# Side-chain changes in a minibinder against a Gemmatimonadota four helix bundle protein

The target was a four helix bundle protein from Gemmatimonadota.

Target sequence: MGLRCLPMSSGLRDLRVWQEAVALAADVVRAVRPSIRRETKVVSDAIMTTALSVASHIADGFARPSAAEQRESYLAAKRALLRLESEMAVARQAELFPAGSFGDITARGGQVSRLLTGYLVYLDRQITERDGAGPSPTPSTPPNVTTRDSARVPA

Starting binder sequence: SEEEEEEERLEYYYIGKLQQLWNELKRMIKEEGATKEQIKEELREILPDGSNEKVMENFIEETVEELVREAQ

Structure prediction before any mutation:
Amino acid sequence: MGLRCLPMSSGLRDLRVWQEAVALAADVVRAVRPSIRRETKVVSDAIMTTALSVASHIADGFARPSAAEQRESYLAAKRALLRLESEMAVARQAELFPAGSFGDITARGGQVSRLLTGYLVYLDRQITERDGAGPSPTPSTPPNVTTRDSARVPA
Amino acid sequence: SEEEEEEERLEYYYIGKLQQLWNELKRMIKEEGATKEQIKEELREILPDGSNEKVMENFIEETVEELVREAQ
Repeated sequence: MGLRCLPMSSGLRDLRVWQEAVALAADVVRAVRPSIRRETKVVSDAIMTTALSVASHIADGFARPSAAEQRESYLAAKRALLRLESEMAVARQAELFPAGSFGDITARGGQVSRLLTGYLVYLDRQITERDGAGPSPTPSTPPNVTTRDSARVPA
Repeated sequence: SEEEEEEERLEYYYIGKLQQLWNELKRMIKEEGATKEQIKEELREILPDGSNEKVMENFIEETVEELVREAQ
């Protein structure tokens, strides 16, 4: 049982989930921008705005002083990610963008969801340990995440 | 199964814990020439005592592959 201290990241820029959320938003903008026209503008603006908000919620959470407050912001990021998935599904079904435009975006969205879930589980542990392991209102809903080996509910 | 759900919860916990260490692990590969085996050993050191190392084997392997890919 050896203890080894690895240096911890000290800034938002070094936080993996933020890095991936920024990359996700960039992928979304890159996929949507070439097809912006009068007929697609409402959906295009919604998709891009929602993608940006995922990263914004993570940044807001990082700035908060407590694990409970951080948790609230990261839940908001997770909700924004679900909204993004819904908006992209609408765009796909309405055939607003070239086929396959969101393929890589779906995979990166899954990675962001996986990282958000991990950070939320980590924060829940910190909150529980601070409160003396009181009863946690932990939802029994499993993460709806695409992982490397999907053995669970499809995304 | 309950065993699969527990394995998943443990994996997610470490995914969350590693997010602040990610850049340092990449730096060890990119700047210090750390090998895959050296990185696996670092990851094993942060597992809590009593963790089933066989259960976490796939997580450690996939994590190392992701780190190596990103460090290139």

All structures and effects described here were computed, and none was measured.

1. The first variant combined R9S in binder helix 1 with E42I in helix 2, and the predicted effect was negative. Position 9 only grazed target V121 with either side chain, while isoleucine settled against target L6. However, the binder shifted, its Q19 stopped packing against target R16, and its E66 lost a hydrogen bond to target Q111. These losses may have outweighed the hydrophobic gain, and the starting design was kept.

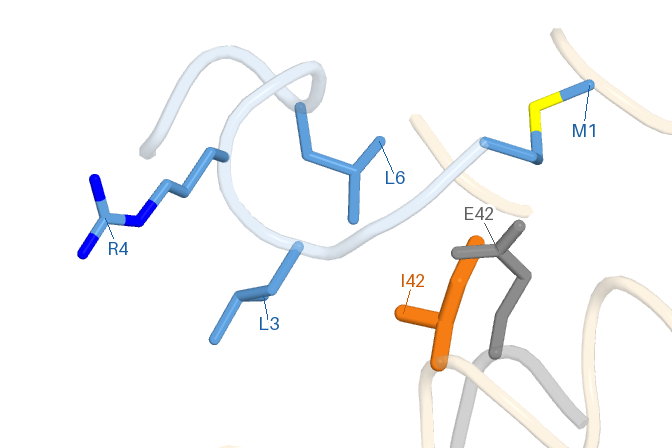
E42I near target L3, R4 and L6, with the old side chain gray, the new one orange and target residues blue. These views use one predicted model apiece and draw its polar contacts as dashes; the text follows the consensus of the predictions, so the two can differ.

2. Y12E and Y13M, both in helix 1, had a large negative predicted effect. Binder Y12 had lain across target R114, T117, G118 and V121, and Y13 against target Y122 and R125. The variant could not be placed reliably, possibly because neither replacement offered a broad ring to cover this helical surface.

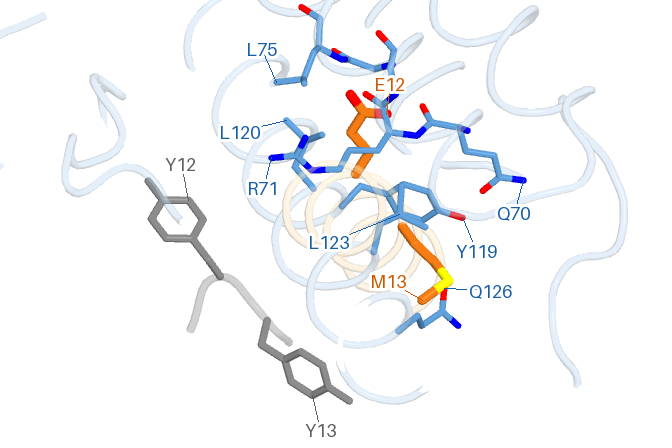
Y12E and Y13M overlaid on the earlier pose, with target residues including Y74, Y119 and L123.

3. Q19I in helix 1 with E62F in helix 3 also gave a strongly negative prediction. Binder Q19 had nestled among target R16, V17, L115 and Y119, hydrogen bonding to the backbone of V17 and L115, whereas binder E62 had no lasting contact. An isoleucine side chain cannot form those bonds, which may explain why no dependable binding mode emerged.

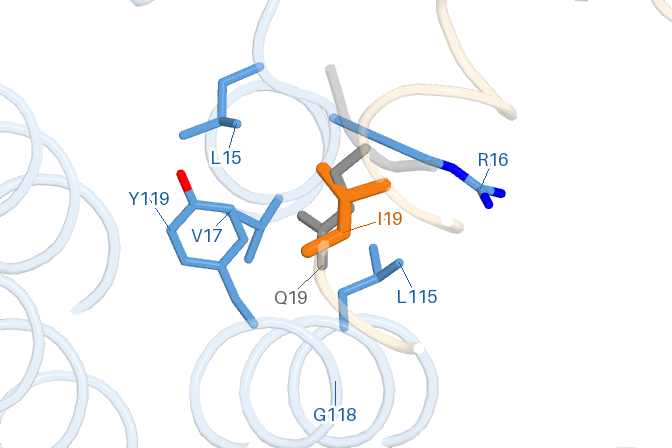
Q19I overlaid on the earlier pose, among target R16, V17, L115 and Y119.

4. For Q20M in helix 1 with E42I, the predicted effect was positive, and this variant became the best design so far. Binder Q20 had contacted target M8 and formed hydrogen bonds with target S9 (backbone to backbone) and Y119. In a shifted pose, methionine rested on target L15 instead, binder I42 brushed target L3 and L6, and binder M28 gained contact with L6. Nonpolar side chains plausibly suited these leucines, although neither change was tested alone.

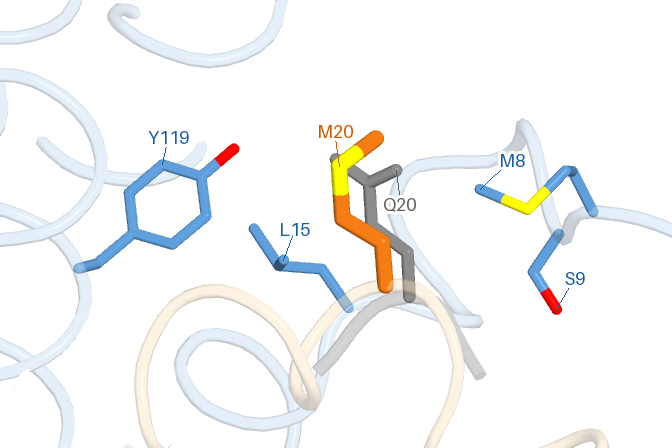
Q20M with target M8, S9, L15 and Y119.

5. Adding Y13V, G16H and N23H to helix 1 of that design had a large negative predicted effect and left the pose uncertain. Binder Y13 had covered target Y122 and R125, G16 had sat close to target G118, Y119 and Y122, and N23 had hydrogen bonded to target D14 and Q19. Lost packing, crowding at the glycine or disrupted bonds could each have contributed.

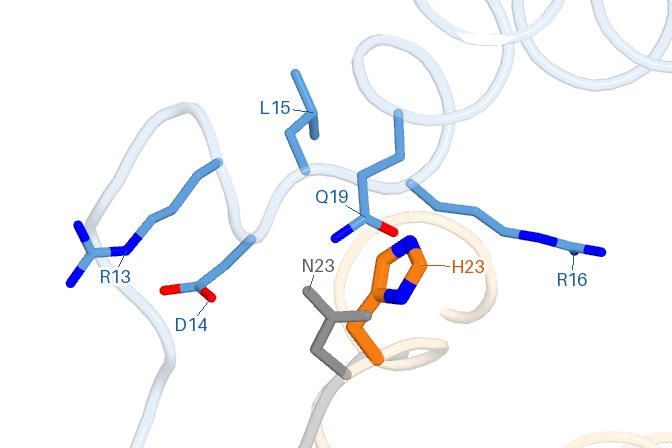
N23H overlaid on the earlier pose, near target R13, D14 and Q19.

6. The prediction for Y13F with Q19I was strongly negative, with no reliable placement. Phenylalanine retained a ring at the position facing target Y122 and R125, but isoleucine again removed the amide that bonded to the backbone of target V17 and L115. Q19I, shared with variant 3, was the likelier cause.

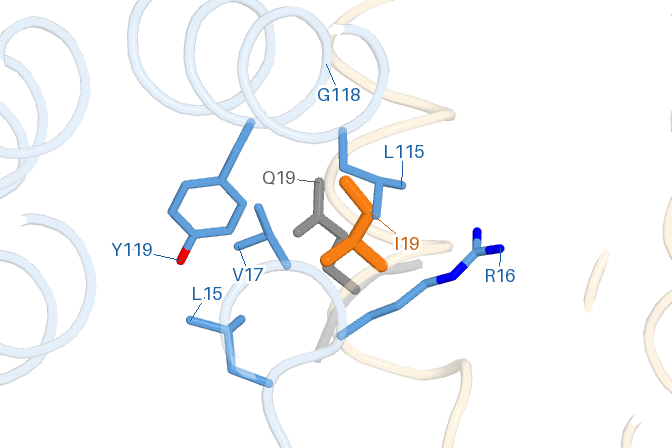
Q19I superimposed on the earlier pose, beside target V17, L115 and Y119.

7. G16S and N23Y together produced a large negative predicted effect, and the modelled complex was doubtful. Serine added a side chain where glycine had approached the target helix at G118. Tyrosine put a bulky ring in place of the small amide bonded to target D14 and Q19. Either could have prevented a close fit.

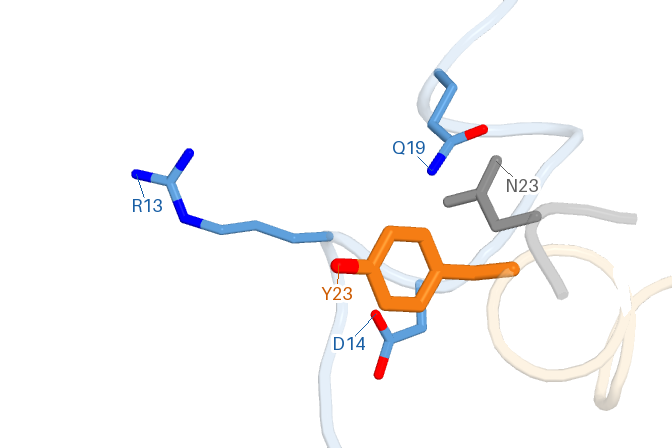
N23Y with target R13, D14 and Q19.

8. With Q19Y and E24D in helix 1, the predicted effect was strongly negative, and no trustworthy pose resulted. Tyrosine was probably unable to reproduce glutamine's bridge between target V17 and L115. Aspartate also shortened a side chain that had leaned on the target loop at L6 and P7.

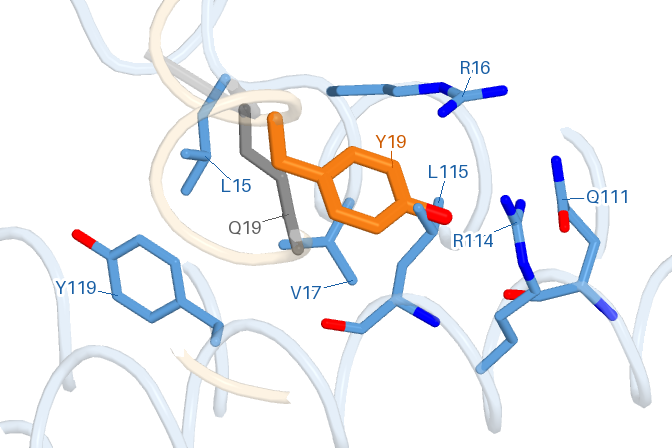
Q19Y overlaid on the earlier pose, among target R16, V17, L115 and Y119.

9. Pairing G16D with E24H had a large negative predicted effect. Aspartate brought bulk and charge to the close approach at target G118, Y119 and Y122, while histidine replaced the glutamate beside target L6 and P7. The pose was unresolved, as in both earlier variants that replaced binder G16, suggesting little room at that position.

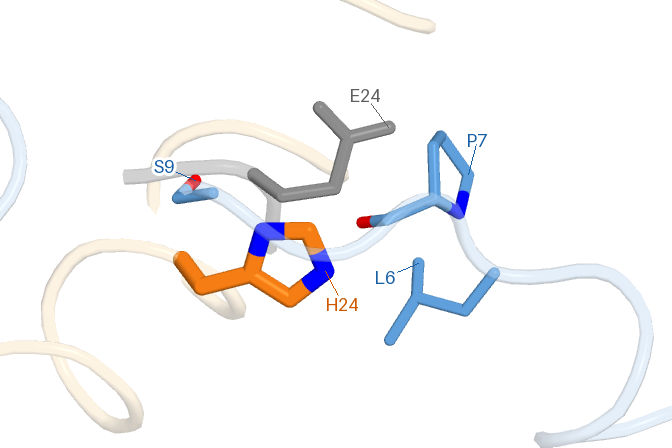
E24H overlaid on the earlier pose, beside target L6, P7 and S9.

10. R9S and E11R in helix 1 had a positive predicted effect, and both were carried forward. Position 9 still only grazed target V121, position 11 made no persistent contact before or after, and binder Q19 lost its packing against target L115. These contacts did not explain the gain. R9S had also appeared in variant 1, so it was no guarantee of improvement.

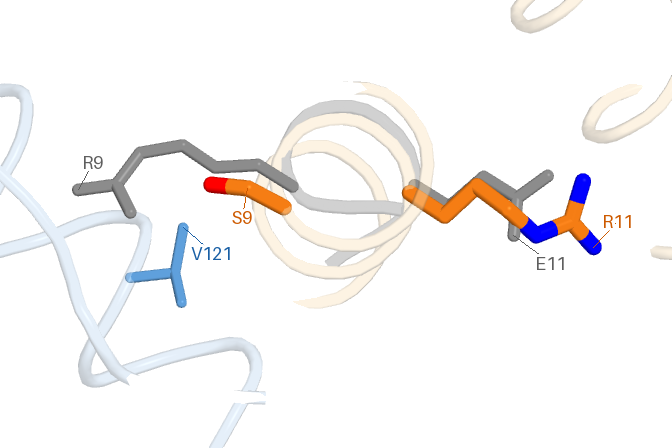
R9S and E11R with target V121.

11. The predicted effect of Q19H, E24L and the loop change D49E was strongly negative. Binder Q19 had bonded to the backbone of target V17 and L115, E24 had touched target P7, and D49 had formed a salt bridge with target R125. No credible pose remained. Histidine can form hydrogen bonds, but its ring may have lacked the geometry of glutamine.

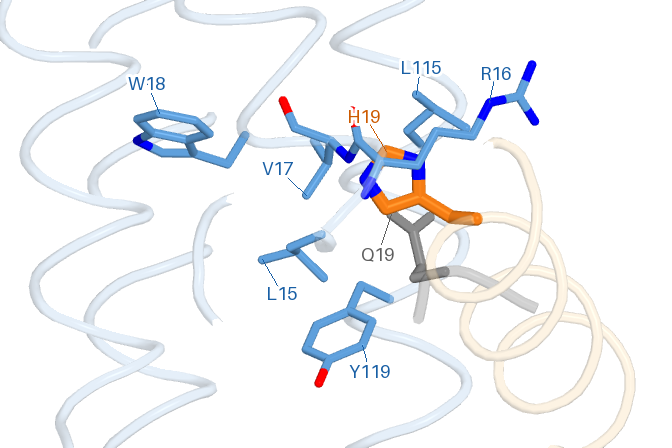
Q19H overlaid on the earlier pose, near target V17, L115 and Y119.

12. E6D and I15V in helix 1, with E45D in helix 2, had a large negative predicted effect. Binder positions 6 and 45 had no stable target contact in either form. Binder I15 had packed against target R114, L115 and G118, whereas valine reached only the last two, and the binder moved. The shorter side chain at position 15 was a plausible cause, though it was not isolated.

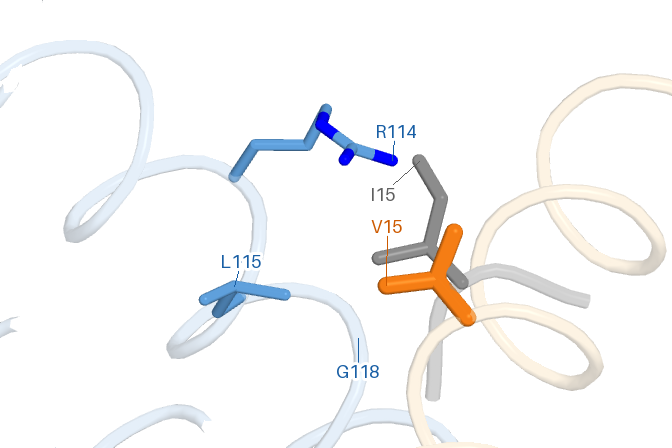
I15V with target R114, L115 and G118.

13. For S9D, I15Q and the loop change P48G, the predicted effect was positive, making this the best design so far. Binder Q15 kept the contact with target L115 and added a hydrogen bond to the backbone of target R114. Binder D9 lightly touched target V121 and R125, and position 48 still had no steady contact. Binder Q19 regained packing against target R16 and L115, while salt bridges from binder D49 to target R125 and from binder E66 to target R114 disappeared. The new bond and packing may have outweighed those charge pairs.

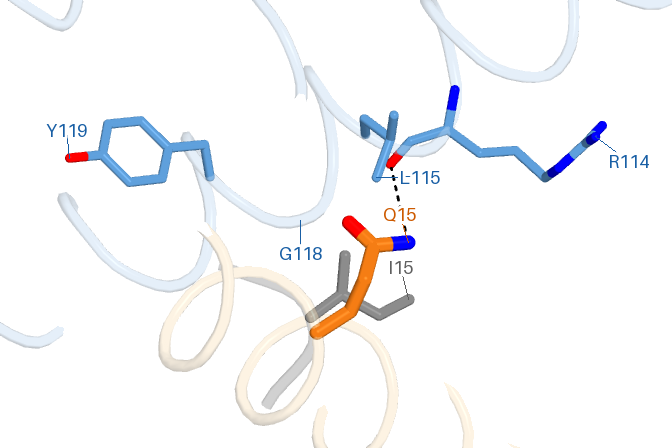
I15Q with target R114, L115, G118 and Y119.

14. Y12Q, E24D and E45P drew a strongly negative prediction, without a dependable pose. Glutamine removed the ring lying on target R114, T117, G118 and V121, and aspartate shortened the reach toward target L6 and P7. Binder E45 had made no regular contact, but proline could have distorted helix 2.

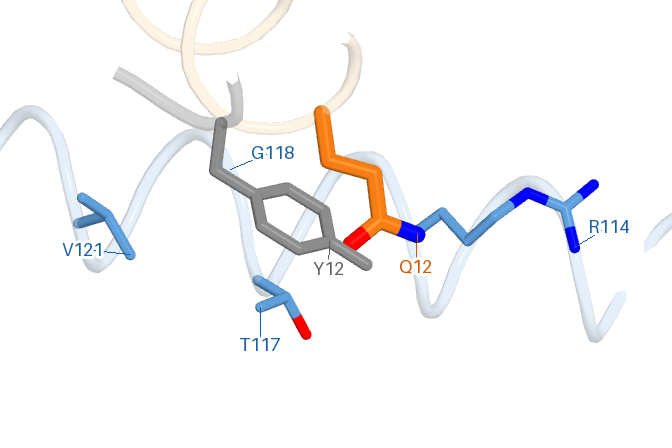
Y12Q with target R114, T117, G118 and V121.

15. A variant carrying L10F, M20A and L21F in helix 1 showed a large negative predicted effect and an uncertain placement. Binder M20 had come to span target S10, D14, L15 and F62, a surface alanine was probably too small to cover. The two leucines had only skimmed target R125 and L6, respectively, though larger rings there might also have interfered.

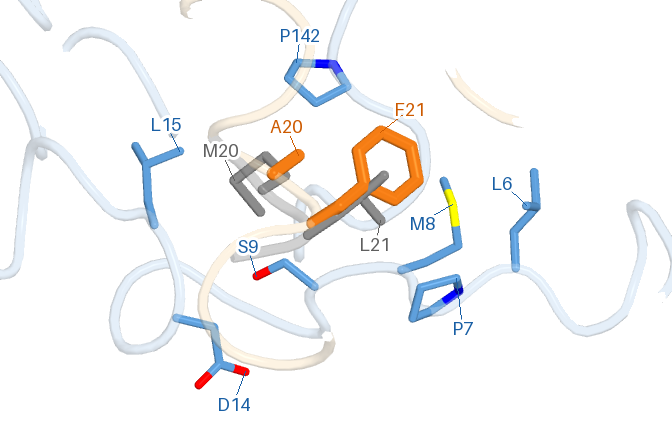
M20A and L21F with target residues including L6, M8, D14 and L15.

16. Q15D with Q38E in helix 2 was strongly negative in its predicted effect, and no convincing complex formed in the model. Binder Q38 had no sustained contact, whereas Q15 had engaged target L115 and the backbone of R114. Aspartate is shorter, charged and lacks the amide's hydrogen bond donor, so it probably could not fill that role.

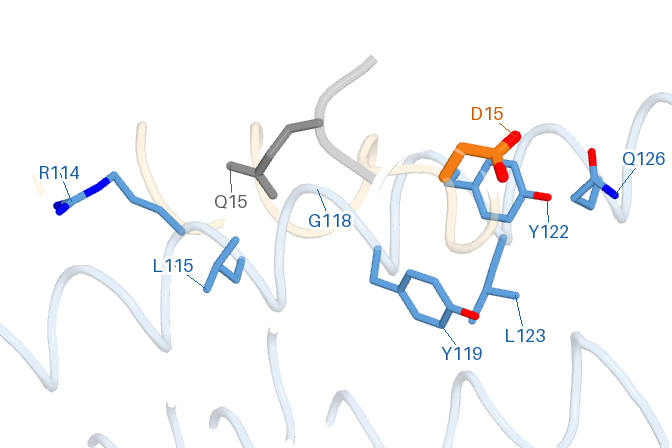
Q15D overlaid on the earlier pose, near target R114, L115 and G118.

Variant 13 was the best design overall. It differed from the start by R9D, E11R, I15Q, Q20M, E42I and P48G, whose combined predicted effect was large and positive, and its interface was modelled with confidence.

Final binder sequence: SEEEEEEEDLRYYYQGKLQMLWNELKRMIKEEGATKEQIKEILREILGDGSNEKVMENFIEETVEELVREAQ

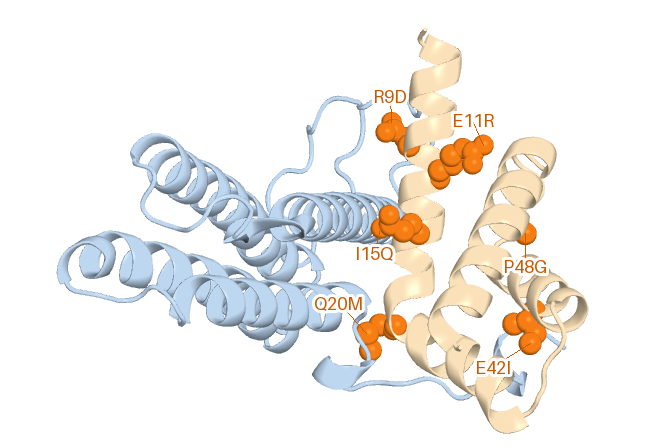
The whole final complex, with the target pale blue, the binder pale orange and side chains that differ from the start as orange spheres.

The predictions favored an interface carried by binder helix 1, although changes always came in groups and each position's preference remains an inference. They favored tyrosines at 12 and 13 along the target helix from R114 to R125, glycine at 16, and glutamines at 15 and 19 to hydrogen bond with the target backbone. They also favored a long nonpolar side chain at 20 against target L15 and F62, asparagine at 23 bonding to target R13 and Q19, and glutamate at 24 beside target L6 and P7. Binder K17 rested on target Y122, and target R16 met binder W22 and formed salt bridges with binder E66 and E70, but these positions were never varied. The predictions argued against replacing binder Q19, removing the rings at 12 and 13, adding bulk at 16 or 23, and shortening the side chains at 15 or 20.